Engineer: What surface does this antibody Fv cover on its target, 6-carboxy-5,6,7,8-tetrahydropterin synthase from Verrucomicrobiota?

The target sequence: MFTVTKEFRFEAAHALPHLPEGHKCRRLHGHSYKFRVEVDGELDERGFVIDYAEISAEVNPIVDYLDHKNLNDLFDFHTSAENLAKWIFDELSKTLAVSRIVLFETANTSVIYPAR

The starting binder: VH: EVQLQESGPSLVKPSQTLSLTCSVTGDSVTSLPWSWIRKFPGNKLEYMGYIDFRGYQSYHPSLKSRISITRDTSKNQYYLQLNSVTTEDTATYYCARRPNRYWGQGTSVTVSS VL: DIVLTQSPATLSVTPGDSVSLSCRASQSYEIVLHWYQQKSHESPRLLIKYEGELASGIPSRFSGSGSGTDFTLSINSVETEDFGMYFCQQSYGGLTTFGGGTKLEIK

Here is the predicted structure of the unmutated complex.
Amino acid sequence: MFTVTKEFRFEAAHALPHLPEGHKCRRLHGHSYKFRVEVDGELDERGFVIDYAEISAEVNPIVDYLDHKNLNDLFDFHTSAENLAKWIFDELSKTLAVSRIVLFETANTSVIYPAR
Amino acid sequence: EVQLQESGPSLVKPSQTLSLTCSVTGDSVTSLPWSWIRKFPGNKLEYMGYIDFRGYQSYHPSLKSRISITRDTSKNQYYLQLNSVTTEDTATYYCARRPNRYWGQGTSVTVSS
Amino acid sequence: DIVLTQSPATLSVTPGDSVSLSCRASQSYEIVLHWYQQKSHESPRLLIKYEGELASGIPSRFSGSGSGTDFTLSINSVETEDFGMYFCQQSYGGLTTFGGGTKLEIK
Repeated sequence: MFTVTKEFRFEAAHALPHLPEGHKCRRLHGHSYKFRVEVDGELDERGFVIDYAEISAEVNPIVDYLDHKNLNDLFDFHTSAENLAKWIFDELSKTLAVSRIVLFETANTSVIYPAR
Repeated sequence: EVQLQESGPSLVKPSQTLSLTCSVTGDSVTSLPWSWIRKFPGNKLEYMGYIDFRGYQSYHPSLKSRISITRDTSKNQYYLQLNSVTTEDTATYYCARRPNRYWGQGTSVTVSS
Repeated sequence: DIVLTQSPATLSVTPGDSVSLSCRASQSYEIVLHWYQQKSHESPRLLIKYEGELASGIPSRFSGSGSGTDFTLSINSVETEDFGMYFCQQSYGGLTTFGGGTKLEIK
């Protein structure tokens, strides 16, 4: 069993308007998001779990959708890192046998979906 | 300014296929998820499904066996097809952009013999 | 499956009255709740987003509150143009569901 990974980045703004008044995240703010796509599997006859180009082909449209956007214009759910990670996982799962998404809002904070 | 307009037949016979068109101006049908929603007599709303920016569909589980949502990017239109209709499919049908903040005016469809 | 139960089914009031409409969700986990108004022969109109944020162009007599499973739409001093249907709506798990609606009608 091997895990193949690839990382992607996008810039986006959002607000979390459900948070208490005075909370910083209630106001519009931005992040430099990074996420890692993980694919678990066994080697095929070529010696690959999956080609990195196949991962990029499926992920790039999702990155383009999110990048340089206000996420509140895209989604009617609260755009927490948890909900974004789940959304990315669910969308990729339509076309890719993705095993996990790891989403970073900052260099040192992340969410893993699904949890191990 | 985003505008949506439904078009199609107002009367369909039972067992036939209902086909509706949503014409979109002011935005691309590839920009966001584009939805079909219907309102039954008695004022109940049902979310039928959507087609997303990549062209993939998500359908209400009760309709999954007989619904199809497609699009034509060159005409900036998207479509509802509902197979094997019964009188219980009589409703006003709306197209809407998700998040459901822009709605068409609705088109009334009656299913009867 | 998340069920949204709206009550009352019908609310008869005189213009100038203040009213509250209830929406109760079958579960509380990650529910995000929006409110729509639909007048006769019109499309639904977004009133309240994210439980309590007033949508653009909506009069301040409308307000929303609630969390968890219990949500409320309030109208201070109902005006004649406010009569019609009110629906709550949520989109957990990629599926959108609507409540059964409350009809606000003139007494």

Analyst: It covers the helices bearing Y65 and E91, the stretch from L74 to H78, and a loop at P17. Numbering is sequential along each chain; binder residues carry VH or VL, and the rest are the target's. Structures and binding changes are all computed, not measured. Each variant is compared with the reference, the best design so far.

Engineer: Consider VH L32R with VL S91K. Do they raise, lower or preserve binding?

Analyst: They lower predicted binding sharply. In the reference, VH L32 rests against Y65 and L74, and VL S91 hydrogen-bonds to D76. The variant has no reliable pose. A charge beside that hydrophobic patch may be costly, but either replacement could be responsible.

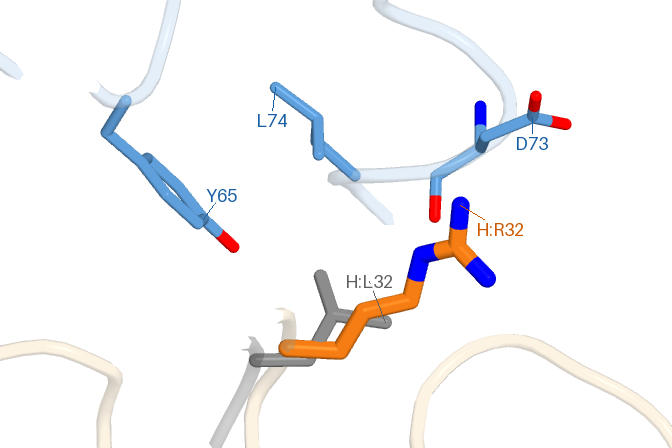
VH L32R near Y65, D73 and L74, with the old side chain gray, the new one orange and target residues blue. These views use one predicted model apiece and draw its polar contacts as dashes; the text goes by what most predictions agree on, which may be fewer bonds.

Engineer: Is VH L32F with VH R54K a gain in affinity?

Analyst: No, predicted affinity falls. VH F32 trades Y65 for D73. In CDR-H2, VH R54 lies along P61 and I62 and grips E91 through a salt bridge and a backbone hydrogen bond; lysine merely leans on E91. Arginine's broader head may matter, though the replacements aren't separated.

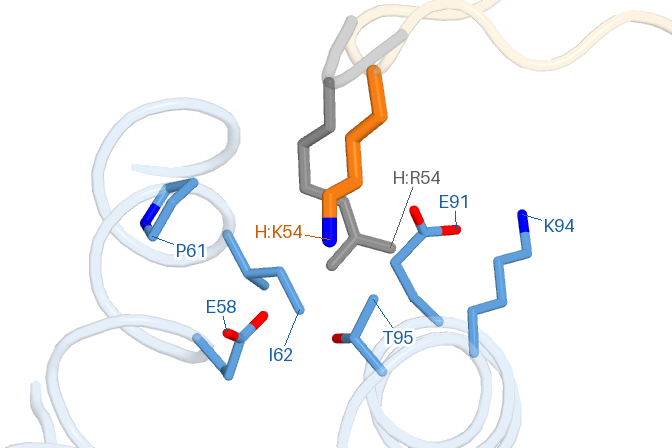
VH R54K among E58, P61, I62, E91, K94 and T95.

Engineer: True or false: VL S91N weakens binding.

Analyst: False; predicted binding barely shifts. Asparagine keeps the hydrogen bond from CDR-L3 to D76 and adds some packing, so either small polar residue seems adequate. The reference stays.

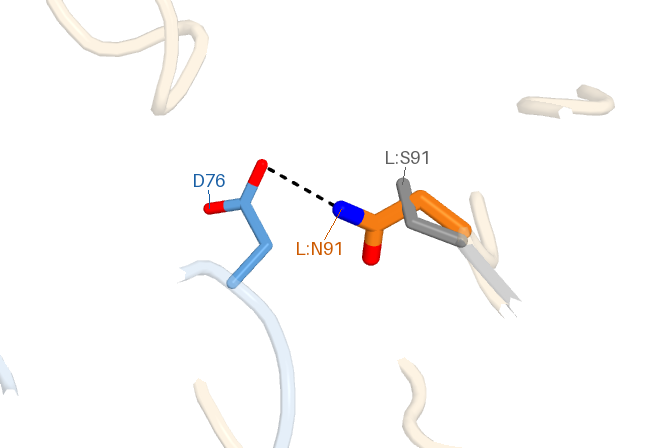
VL S91N beside D76.

Engineer: Would you keep or drop VH P33I with VH F53N?

Analyst: Drop it; predicted binding suffers badly. VH P33 only grazes Y65, whereas VH F53 nestles among I62, Y65 and W87. No trustworthy pose emerges. Losing a ring from that hydrophobic patch is a plausible cause, but removing proline could also reshape CDR-H1.

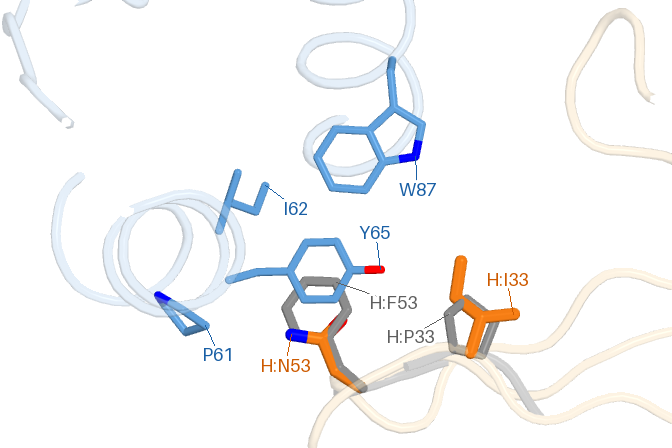
VH F53N and VH P33I near P61, I62, Y65 and W87.

Engineer: Do VH P99Y, VL V32I and VL Y50W leave the target more firmly bound?

Analyst: No, less firmly, by prediction. VH Y99 covers L74, F75 and D76 as proline does. VL I32 keeps F77 but loses H78, and VL W50 shifts a backbone hydrogen bond from F75 to D76. Together, the larger side chains may crowd this loop.

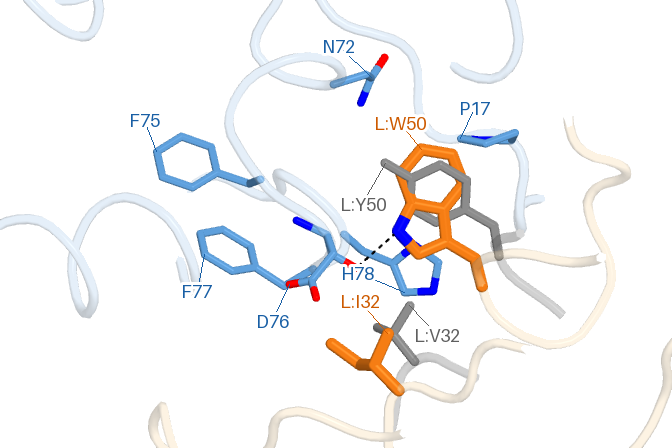
VL Y50W and VL V32I near P17, N72 and F75 to H78.

Engineer: Does VL G93L bind more tightly or more loosely?

Analyst: More tightly, in the model, and it becomes the reference. Glycine makes no lasting contact, while leucine reaches from CDR-L3 to F77, K86 and W87. It probably buries aromatic surface and the hydrocarbon part of the lysine.

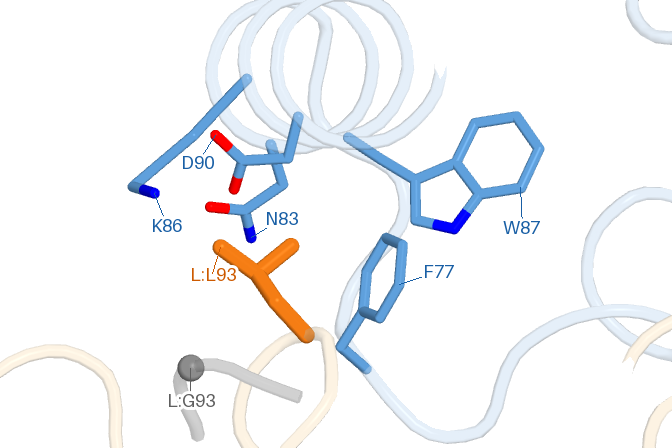
VL G93L near F77, N83, K86, W87 and D90, with the old binder laid onto the new pose.

Engineer: What do VH L32Q, VH R54N and VL L93I do to binding?

Analyst: They are predicted to lower it greatly. VH Q32 only brushes the Y65 and L74 patch, VH N54 loses E91, and VL I93 exchanges W87 for N83. Elsewhere, VH R98 and VL S91 lose their bonds to D76. The damage is too widespread to pin on one replacement.

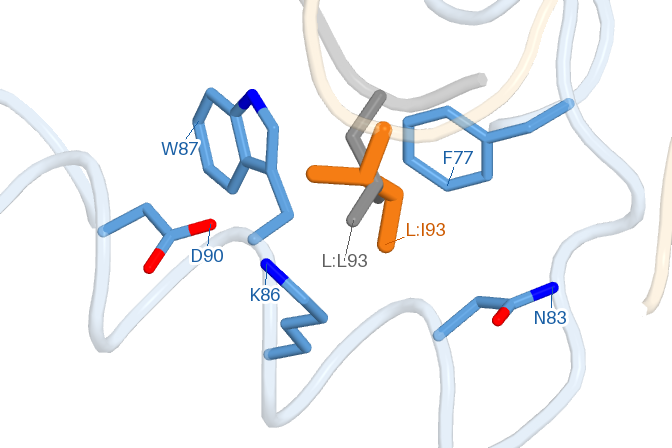
VL L93I near F77, N83, K86, W87 and D90.

Engineer: Does VH Y56F with VL V32A improve affinity?

Analyst: Yes, predicted affinity improves greatly, making this the reference. VH F56 lies against K94 as well as T95, and VL A32 still touches F77 and H78. Shedding a hydroxyl and some bulk may let the surfaces settle together, but the contacts hardly explain so large a gain.

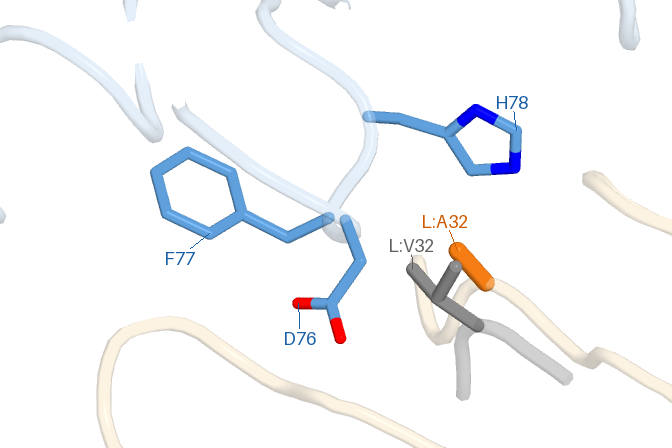
VL V32A beside D76, F77 and H78.

Engineer: True or false: VH D52N, VL E51Q and VL T96S make a weaker binder.

Analyst: False; it is predicted to be stronger, and becomes the reference. VH D52 pairs with K94 but sits close to the negative E91. Asparagine gives up that pairing and hydrogen-bonds to E91, while VH R54 gains bonds to E58 and T95. VL Q51 loses the hydrogen bond to H78, and VL S96 makes no lasting contact. Relieved repulsion is plausible, though not isolated.

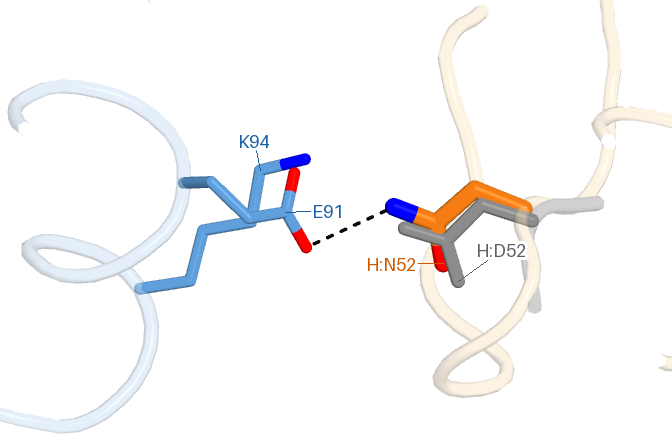
VH D52N beside E91 and K94.

Engineer: Keep or drop VH R98K with VL L95D?

Analyst: Either way; predicted binding holds, so the reference stays. Lysine preserves the salt bridge from CDR-H3 to D76, suggesting that charge is what counts. VL position 95 has no stable contact before or after.

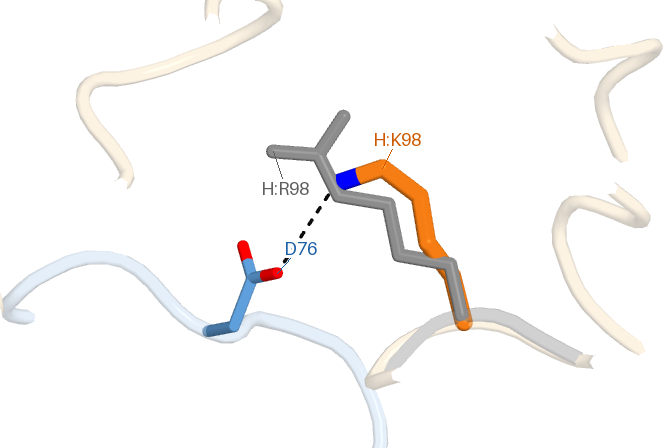
VH R98K beside D76.

Engineer: Does VH N52Y hold the target more firmly?

Analyst: No, far less firmly in the prediction. Tyrosine keeps a hydrogen bond to E91 and adds one to K94, yet VH F53 loses E91 and VH P99 loses F75. The ring may displace its neighbors; extra contacts don't guarantee a better fit.

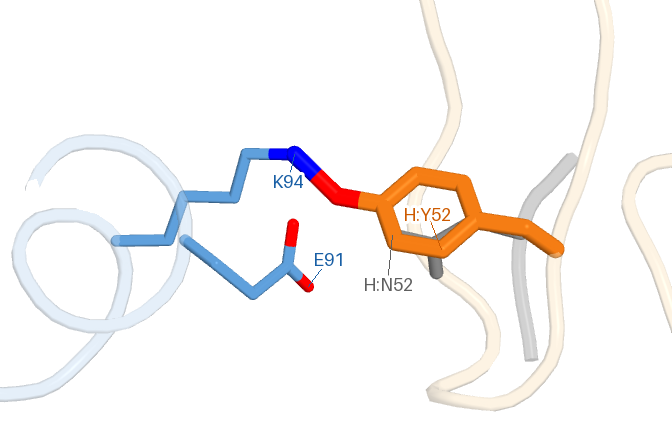
VH N52Y beside E91 and K94.

Engineer: Tighter or looser with VH L32G, VH S58Y and VL G94H?

Analyst: Neither; modelled binding is similar, and the reference stands. VH G32 gives up most packing at Y65 and L74. The other positions newly engage the helix, with VH Y58 hydrogen-bonding to E91 and the D90 backbone, and VL H94 to D90. Gains and losses may cancel.

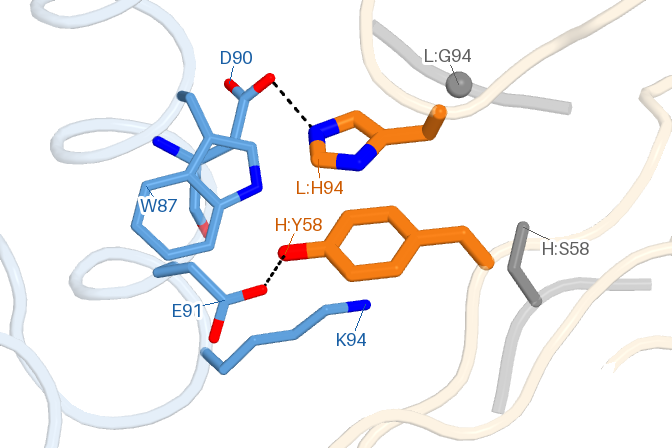
VH S58Y and VL G94H near W87, D90, E91 and K94.

Engineer: Consider VH Q57T. What happens to binding?

Analyst: It is predicted to be preserved. Neither side chain keeps contact with the target, which probably explains the tolerance. The reference is unchanged.

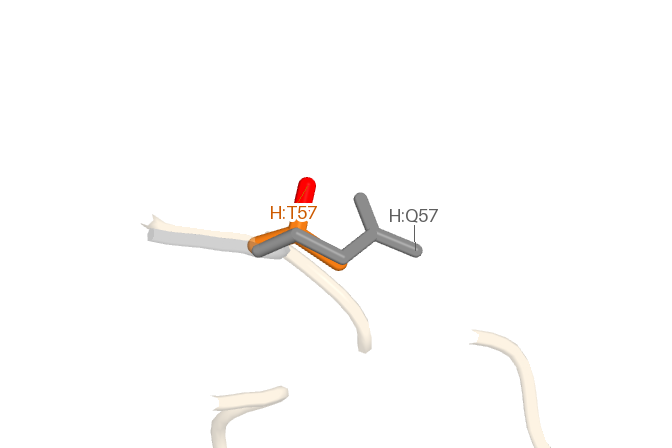
VH Q57T, with no target residue close enough to draw.

Engineer: Is VL Y50H with VL Y92M a gain?

Analyst: No, predicted affinity is about level, so neither carries forward. In CDR-L2, histidine keeps P17 and H78, replacing the hydrogen bond to the F75 backbone with one to H78. VL M92 loses tyrosine's bond to N83, while VL L93 picks up W87, perhaps compensating.

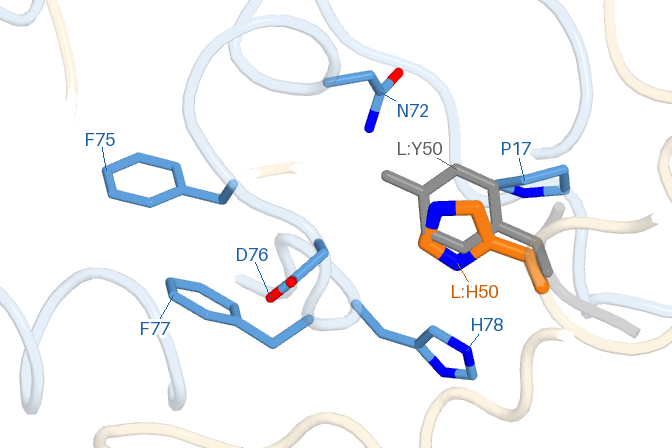
VL Y50H near P17, N72 and F75 to H78.

Engineer: True or false: VL Y50W alone weakens binding.

Analyst: False; computed binding hardly moves, and the reference stays. Tryptophan loses the F75 hydrogen bond but spreads onto N72 and F77. This suggests the earlier loss involving it came from its companions or that older background.

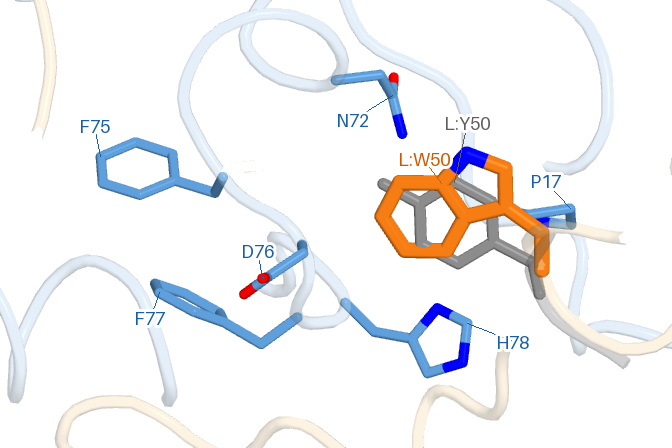
VL Y50W near P17, N72 and F75 to H78.

Engineer: Would you keep VL Y50S?

Analyst: Either way; predicted binding is much the same, leaving the reference in place. Serine retains only P17, while VL Q51 gains a hydrogen bond to H78. Despite tyrosine's broad contact, a ring seems optional here.

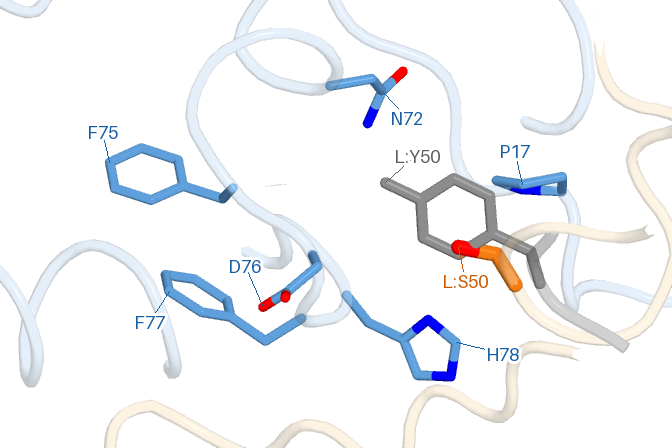
VL Y50S near P17, N72 and F75 to H78.

Engineer: Which design is best overall?

Analyst: The one carrying VH D52N and Y56F with VL V32A, E51Q, G93L and T96S. It has a confident modelled interface and far better predicted binding than the start.

Its sequence: VH: EVQLQESGPSLVKPSQTLSLTCSVTGDSVTSLPWSWIRKFPGNKLEYMGYINFRGFQSYHPSLKSRISITRDTSKNQYYLQLNSVTTEDTATYYCARRPNRYWGQGTSVTVSS VL: DIVLTQSPATLSVTPGDSVSLSCRASQSYEIALHWYQQKSHESPRLLIKYQGELASGIPSRFSGSGSGTDFTLSINSVETEDFGMYFCQQSYLGLSTFGGGTKLEIK

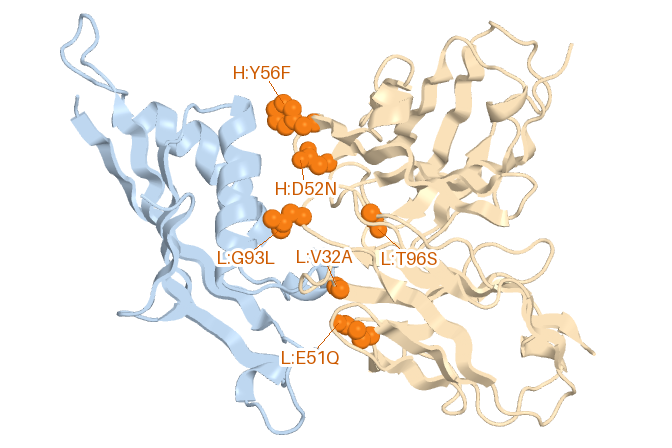
The final complex, with the target pale blue, the binder pale orange and side chains differing from the start as orange spheres.

Engineer: What does this target want from a binder?

Analyst: The predictions favor hydrophobic cover: VH F53 on I62, Y65 and W87, VH F56 on K94 and T95, and leucine at VL 93 against F77 and K86. Around E91 they favor compact, neutral VH N52 and long, positive VH R54. D76 suits a positive charge at VH 98 and a small hydrogen-bonding residue at VL 91, while VH P99 and small VL A32 fit the surrounding loop. Only the leucine's benefit is isolated; the other gains come in groups. VL 50 and VH 57 are permissive.

Avoid tyrosine at VH 52. On evidence from combined replacements only, be wary of polar residues at VH 32 or VH 53, losing VH R54, and adding bulk at VH 99 and VL 32 together.